The target is a WGR domain-containing protein from Chloroflexota.

Target sequence: MHTFVNHTGSRAGRRYAVWLQQDLFGQWTLVRFYGSARREPVLRSQVVRSRKEGERLMRQIVRLRLRHGYVEIGDVRK

Starting nanobody, numbered sequentially along the chain: QVQLQESGGGLVQAGGSLRLSCAASRSDGVIINANWYRQPPGMQRELVATINHDGRTQYADSVKGRFTISRDRARNTVYLQMNSLKPEDTGVYYCNAEMINVLQFEMYDYWGQGTQVTVSS

Backbone model:
């Protein structure tokens, strides 16, 4: 799971998470979860062709979040 | 602390229907995956139905075609529609859910306290 917070400008307080999760049928899904303390969070998921494709898409999302001023707050939860 | 609250249990005649609900007691968590379990009198708890984050479902063979698990994301609630009830369906029904919190991004498994379903012949 990759988790992010944004401290910049109009995005201050926004939070974003992205991860891969295997469903009950063994299919890999990319899950996106985002919101803030003031708004209802959004959960979006999509089936991906493979774990490798999901990892590629997740890296693209991570780069985009960092470009938009998000800071990663923990790659792996202890 | 977030807790799951089951409701909708009760006494019903065989052939009847009930709808169970499972809602988070506080609104800052989102249900990712949810399960219904039941514990018949004097028996072990058994899985009845599951719904995952992409909406796919799975059922115990004993309830297939009679029970339907569903989810309302806007209400952060999971349902179990139980049709054609049999005395064998009698037991305490528990909601179990994997949830994520938007403030801390922590994932936890939660259990409800259970709701009694009694099916009389």
């Amino acid at each position: 799971m990759h988790t992010f917070v944004n401290h910049t400008g109009s995005r201050a307080g926004r939070r974003y998470a992205v991860w891969l999760q295997q469903d009950l049928f063994g299919q890999w899904t990319l899950v996106r979860f985002y919101g803030s303390a003031r708004r209802e969070p959004v959960l979006r998921s999509q089936v991906v062709r493979s774990r490798k494709e999901g990892e590629r898409l997740m890296r693209q999302i991570v780069r985009l979040r960092l470009r938009h001023g998000y800071v990663e707050i923990g790659d792996v939860r202890k | 602390q977030v807790q799951l609250q089951e409701s909708g249990g009760g006494l019903v005649q065989a052939g009847g229907s009930l709808r169970l609900s499972c809602a988070a007691s506080r609104s800052d968590g989102v249900i990712i995956n949810a399960n219904w379990y039941r514990q018949p009198p004097g028996m072990q708890r058994e899985l009845v139905a599951t719904i995952n984050h992409d909406g796919r479902t799975q059922y115990a063979d004993s309830v297939k075609g009679r029970f339907t698990i569903s989810r309302d994301r806007a209400r952060n609630t999971v349902y179990l529609q139980m049709n054609s009830l049999k005395p064998e369906d009698t037991g305490v029904y528990y909601c179990n859910a994997e949830m994520i919190n938007v403030l801390q991004f922590e994932m936890y498994d939660y259990w409800g306290q259970g709701t009694q379903v009694t099916v009389s012949s």

Nothing here is measured in a laboratory: every structure and every effect on binding is a computed prediction.

## Candidate 1

The binder with H53Q, R56Y, T57A and I100K is predicted to be a weaker hit than the template, the best design so far and initially the starting nanobody. No reliable pose emerges. In the template, CDR2 residue His53 hydrogen-bonds to target Thr29, and Arg56 forms a salt bridge with target Asp23. Tyrosine cannot supply that charge, while Lys100 in CDR3 introduces one where isoleucine lay against target Trp19 and Phe33. Either could contribute.

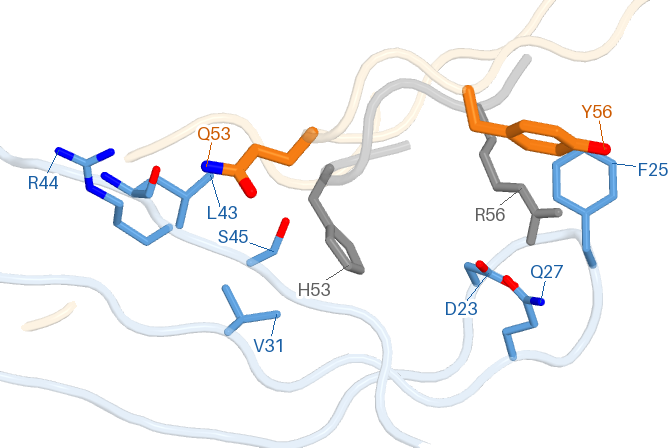
H53Q and R56Y overlaid on the template's pose near target Asp23, Phe25 and Ser45, with old side chains gray, new ones orange and target residues blue. Here and below, any dashes link polar atoms that lie close in one sampled model; the text counts only contacts that most of the models share.

## Candidate 2

Applied to the template, I100N and V102T are predicted to disfavor binding. Both CDR3 positions held nonpolar side chains, Ile100 against target Trp19 and Phe33, and Val102 against target Phe33, Gly35 and Pro41. The new arrangement is uncertain, but polar groups plausibly suit this aromatic surface less well.

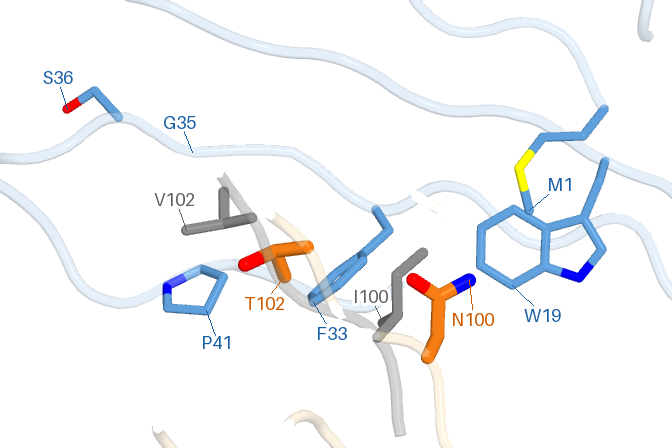
I100N and V102T near target Trp19, Phe33 and Pro41.

## Candidate 3

Together, V30L, I100L and F105E lower the predicted affinity. The complex is not modelled with confidence. The first two replacements stay hydrophobic, whereas the third exchanges a CDR3 ring spanning target Thr3, Arg15, Tyr16, Ala17 and Phe33 for a carboxylate. Losing that broad contact is a likely cause, although it is not isolated.

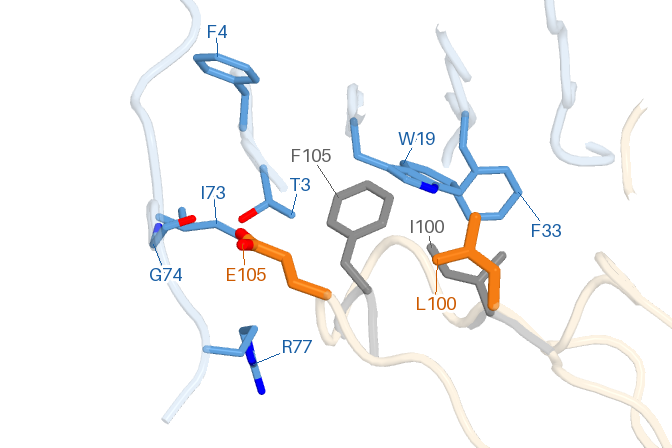
F105E and I100L superimposed on the template's pose near target Thr3, Trp19 and Phe33.

## Candidate 4

If the binder is given I32P, Q58S, F105R and M107V, it is expected to bind worse. No dependable pose results. Besides removing the Phe105 ring, the set alters two binder residues that rest on target Trp19: Ile32 in CDR1 and Met107 in CDR3. Proline may also distort CDR1. Binder Gln58 only grazed target Leu24 and had little contact to lose.

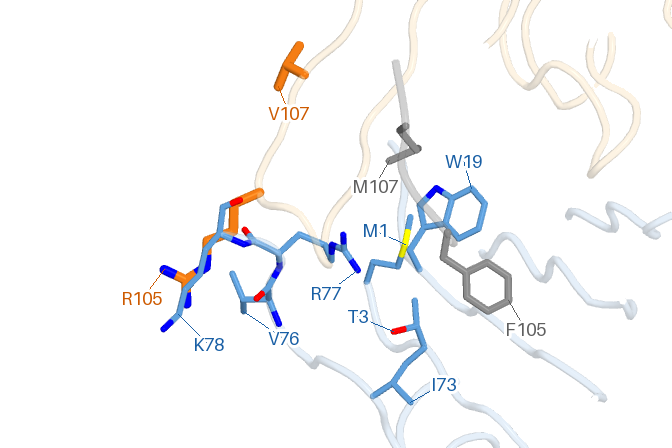
F105R and M107V overlaid on the template's pose near target Met1, Thr3 and Trp19.

## Candidate 5

The binder carrying I32S, L103Q and F105G is a weaker predicted hit than the template, and its placement is unresolved. Binder Leu103 bonded to target Arg15 through its backbone, which glutamine could in principle also do. The more evident costs are the nonpolar surfaces removed at binder positions 32 and 105.

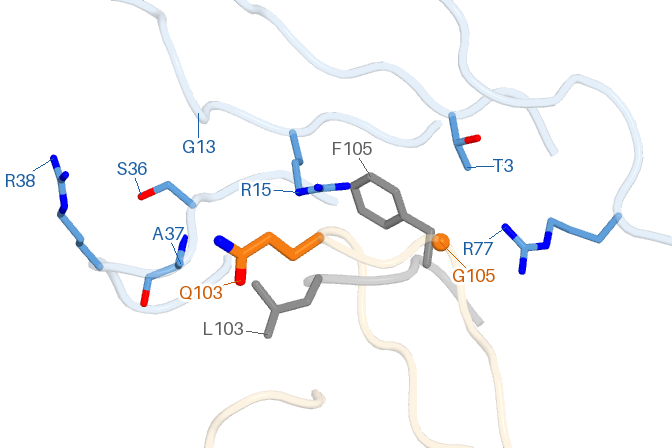
F105G and L103Q superimposed on the template's pose near target Thr3 and Arg15.

## Candidate 6

On the template, V30I, N52I and H53I are predicted to be roughly binding-neutral. Binder Ile30 keeps valine's contacts with target Phe33 and Pro41. In CDR2, Ile52 rests on target Asp23, Leu24 and Phe25, which is more than asparagine reached. Ile53 lies against target Val31, Leu43 and Ser45 but gives up the hydrogen bond to Thr29, and binder Glu98 loses its bond to target Gln21. Added packing may offset the lost polar contacts. The template stays.

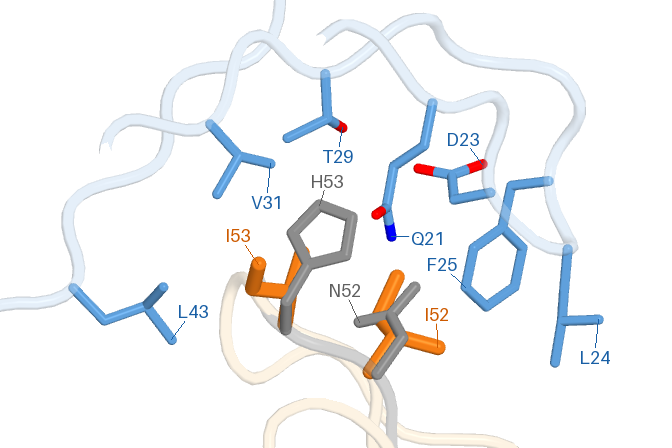
N52I and H53I near target Asp23, Leu24, Phe25, Thr29 and Val31.

## Candidate 7

The combination of I31M, T50I, D54W and I100L lowers the computed affinity. No trustworthy pose is available to explain why. Binder Ile31 and Asp54 made little or no contact, while Thr50 sat against target Leu24. Added bulk in CDR2 could interfere, as could the altered branching at binder position 100.

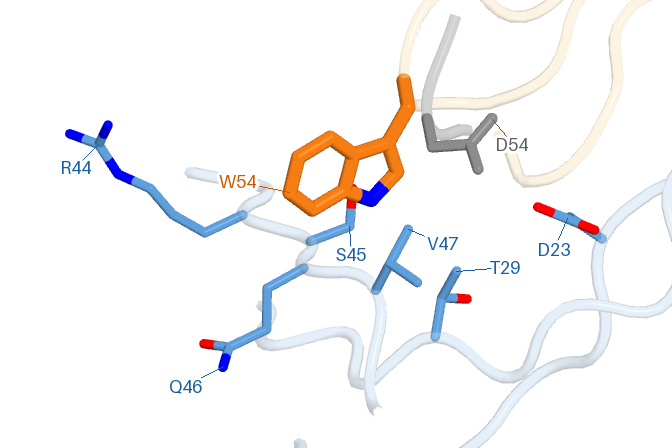
D54W overlaid on the template's pose near target Ser45 and Val47.

## Candidate 8

Given D54L, L103M and F105Y, the binder is expected to bind about as well as before. Its Leu54 settles against target Ser45, and Met103 retains the backbone bond to target Arg15. Tyr105 preserves the aromatic packing, extends it to target Tyr34, and adds hydrogen bonds involving target Thr3 and the Gly35 backbone. Binder Val30 and Val102 both leave target Pro41, perhaps cancelling these gains. The template is unchanged.

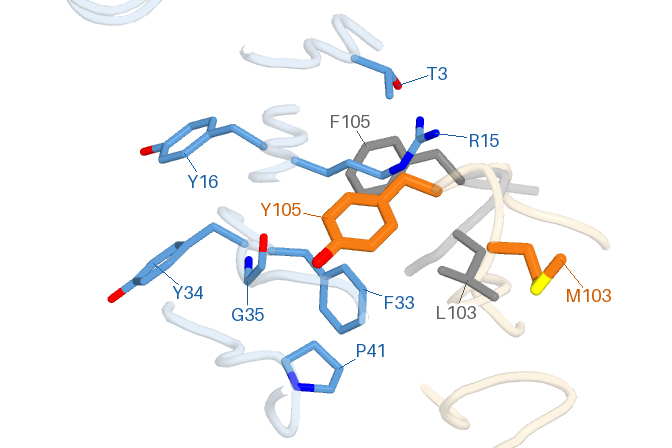
F105Y and L103M near target Thr3, Arg15, Tyr34 and Gly35.

## Candidate 9

The binder with Q58K, V102K, L103I and Q104T is predicted to be a stronger hit than the template. Its Lys58 lies along target Leu24 and hydrogen-bonds to that residue's backbone. Lys102 gives up valine's contacts with target Phe33 and Gly35, but keeps Pro41 and forms a salt bridge with Glu40. Lysine seems suited to both target loops, offering a hydrocarbon stem and a charged tip.

Binder Ile103 keeps the backbone bond to target Arg15, Thr104 makes only glancing contact, and Arg56 loses its bond to target Gln27. All four replacements enter the template.

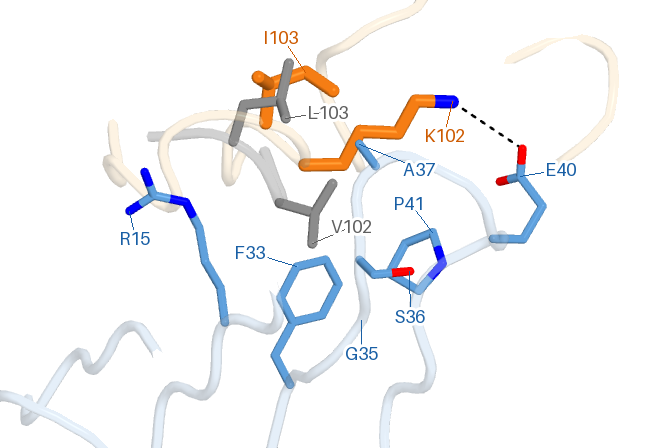
V102K and L103I near target Arg15, Glu40 and Pro41.

## Candidate 10

Applied to the new template, T50V, R56P and I100L are predicted to disfavor binding strongly. The pose becomes unreliable. Proline cannot reproduce the salt bridge from binder Arg56 to target Asp23, and it constrains the CDR2 backbone. The other replacements are milder, but they alter contacts with target Leu24 and Phe33 and may share responsibility.

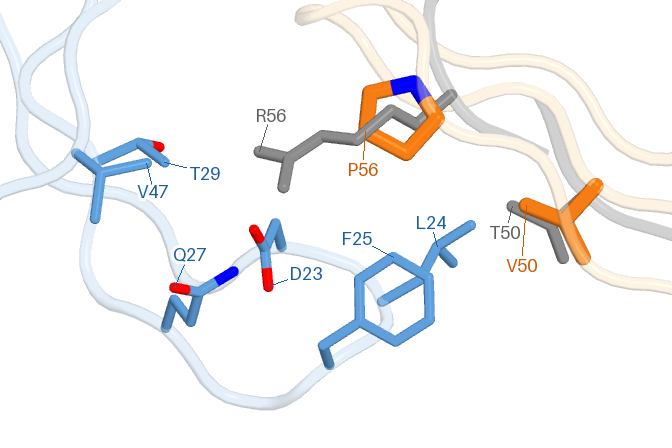
R56P and T50V near target Asp23, Leu24 and Phe25.

## Candidate 11

In combination, V30E, E98Q and D109T raise the predicted affinity. Binder Glu30 still rests on target Phe33, Gln98 retains the hydrogen bond to target Gln21, and Thr109, like the aspartate before it, has no persistent partner. Binder His53 shifts from target Thr29 and Val31 toward Leu43. These contacts do not clearly explain the gain. All three replacements are carried forward.

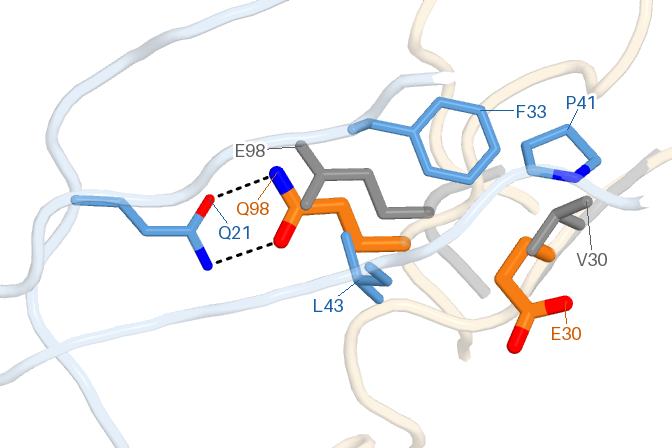
V30E and E98Q near target Gln21 and Phe33.

## Candidate 12

If the binder receives N101S and F105Y, it is expected to bind better. Its residue 101 only brushes target Phe33 in either form. Tyr105 keeps the ring against target Thr3, Arg15, Tyr16, Phe33 and Tyr34, loses Pro41, and hydrogen-bonds to the Gly35 backbone. Binder Ile103 loses its backbone bond to target Arg15.

The added hydroxyl may help anchor the ring, although tyrosine brought no net gain among the replacements of candidate 8. Both changes join the template.

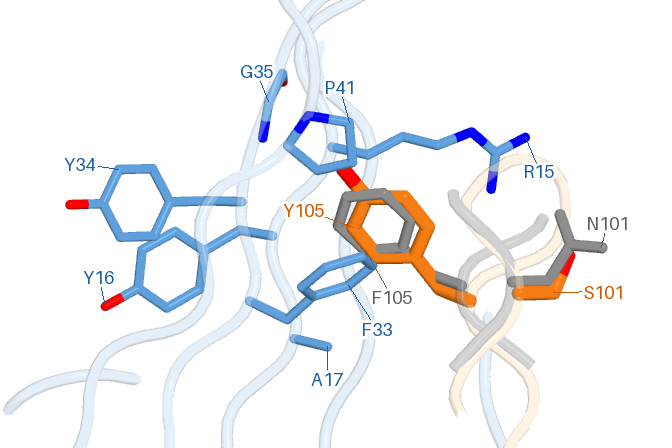
F105Y and N101S near target Arg15, Phe33, Tyr34 and Gly35.

## Candidate 13

The binder with G29S, Q98L, K102T and M107P is predicted to be a far weaker hit than the template. Its Leu98 cannot hydrogen-bond to target Gln21, Thr102 loses the salt bridge to target Glu40, and Pro107 keeps target Met1 but leaves Trp19. Binder Lys58 also detaches from target Leu24, while Ser29 stays clear of the interface. The decline probably reflects several losses together.

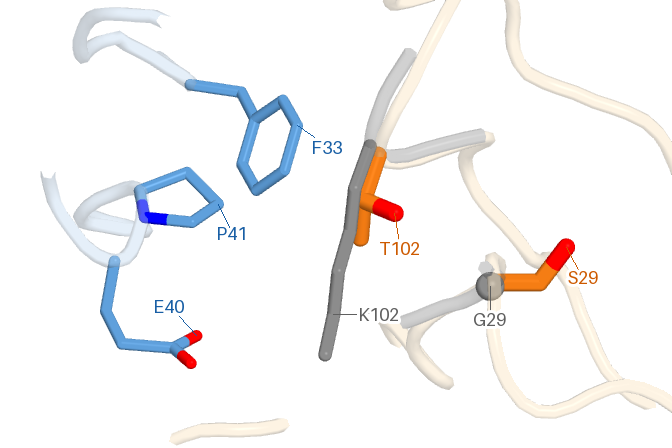
K102T and G29S near target Phe33, Glu40 and Pro41.

## Candidate 14

Introduced into the template, N52G, R56V and Y105T are predicted to disfavor binding markedly. Binder Gly52 nearly loses target Leu24, and Val56 trades the salt bridge with target Asp23 for contact with Leu24 and Phe25. Thr105 no longer reaches target Tyr16, Tyr34 or the Gly35 backbone. Binder Lys102 also loses its pairing with target Glu40, and new contacts from binder His53 apparently do not compensate.

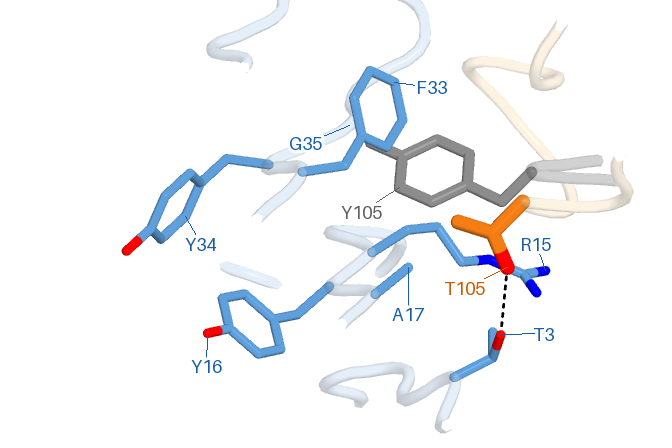
Y105T near target Tyr16, Phe33, Tyr34 and Gly35.

## Candidate 15

Together, I31M, T57V and Y105T sharply lower the modelled affinity. Binder positions 31 and 57 are peripheral before and after, which points toward position 105 without isolating it. Threonine again covers less of the target than tyrosine, keeping only Thr3, Arg15 and Phe33. Binder Ile103 regains its backbone bond, but the links to target Gln21 and Glu40 disappear, suggesting that the ring helps position the rest of CDR3.

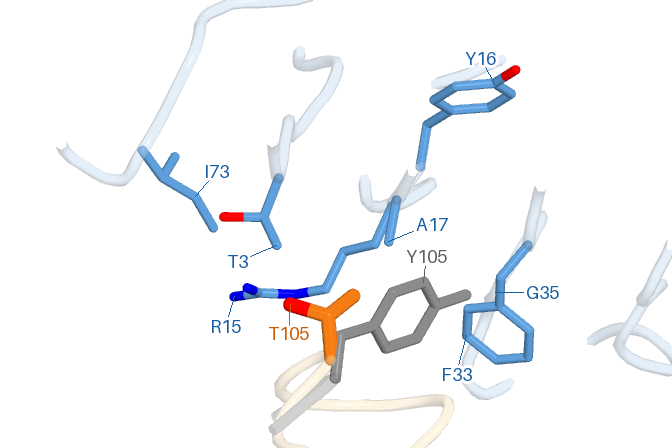
Y105T near target Thr3, Arg15, Phe33 and Gly35.

## Candidate 16

With N52T, T57I, Q98G and K102R, the binder is expected to bind worse. Its Gly98 has no side chain to bond with target Gln21, and both Thr52 and the unchanged Lys58 lose target Leu24. Ile57 remains marginal. Arg102 touches target Pro41 but forms no salt bridge with Glu40, so positive charge alone does not guarantee that pairing.

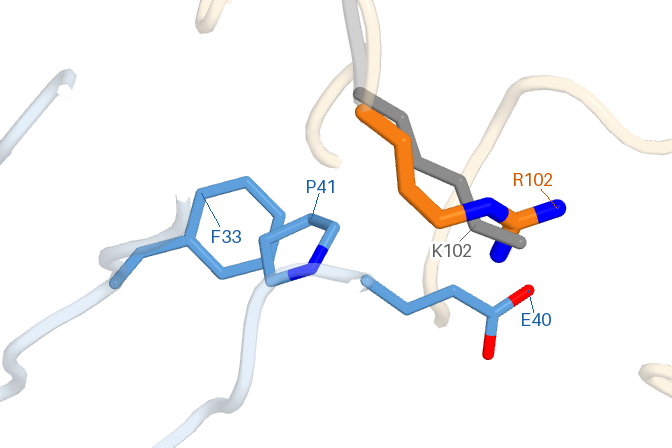
K102R near target Glu40 and Pro41.

## Candidate 17

The binder with I32E, R56Y, S101N and Y105L is a much weaker predicted hit than the template. It has no credible pose. Its Glu32 puts a charge where isoleucine met target Trp19, Tyr56 cannot form the salt bridge to target Asp23, and Leu105 lacks both ring and hydroxyl. Any of these could matter, whereas Asn101 merely restores the starting residue.

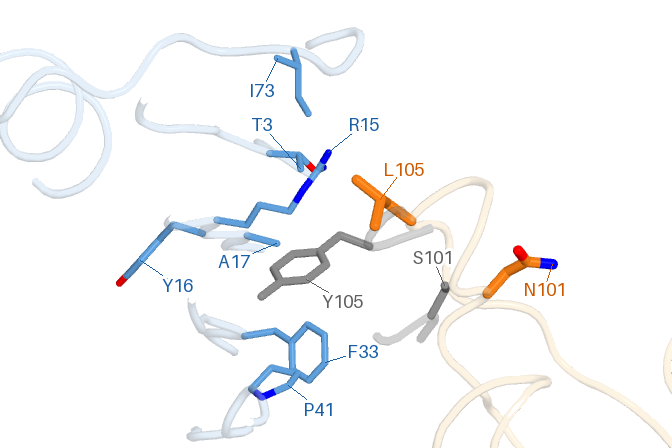
Y105L and S101N overlaid on the template's pose near target Arg15, Tyr16 and Phe33.

## Overall best design

Candidate 12 is the best design, with a confidently modelled interface and far better predicted binding than the starting nanobody. It carries V30E, Q58K, E98Q, N101S, V102K, L103I, Q104T, F105Y and D109T.

Final sequence: QVQLQESGGGLVQAGGSLRLSCAASRSDGEIINANWYRQPPGMQRELVATINHDGRTKYADSVKGRFTISRDRARNTVYLQMNSLKPEDTGVYYCNAQMISKITYEMYTYWGQGTQVTVSS

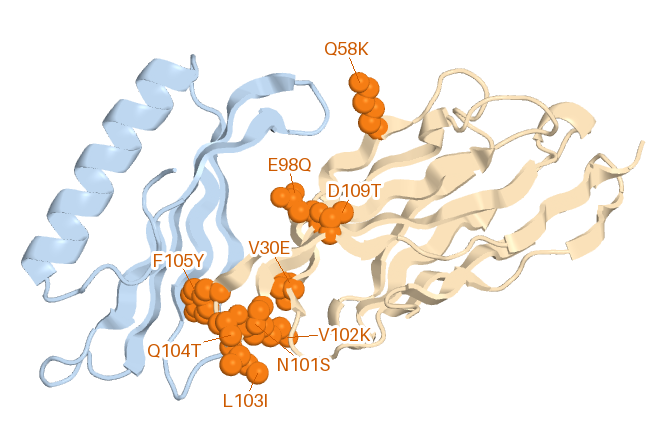
The final complex, with the target pale blue, the binder pale orange and side chains that differ from the start as orange spheres.

## What the predictions favor

Because replacements always come in groups, each preference is an inference. The clearest is for an aromatic ring at binder position 105, lying across the target strands around Arg15, Tyr16 and Phe33, with tyrosine also bonding to the Gly35 backbone. Nonpolar Ile32, Ile100 and Met107 in the binder cover target Trp19, and Ile100 also meets Phe33.

Around this core, the predictions favor binder Arg56 for target Asp23, Lys102 for target Glu40, Lys58 for the target Leu24 backbone, and a hydrogen-bonding side chain such as glutamine at 98 for target Gln21. Binder positions 30, 52, 53 and 103 appear more tolerant.

The predictions argue against nonaromatic residues at binder position 105, polar residues or proline at 32, and removing Arg56 or the polar group at 98. Ile100 is best retained, since even leucine appears there only in candidates with weaker predicted binding.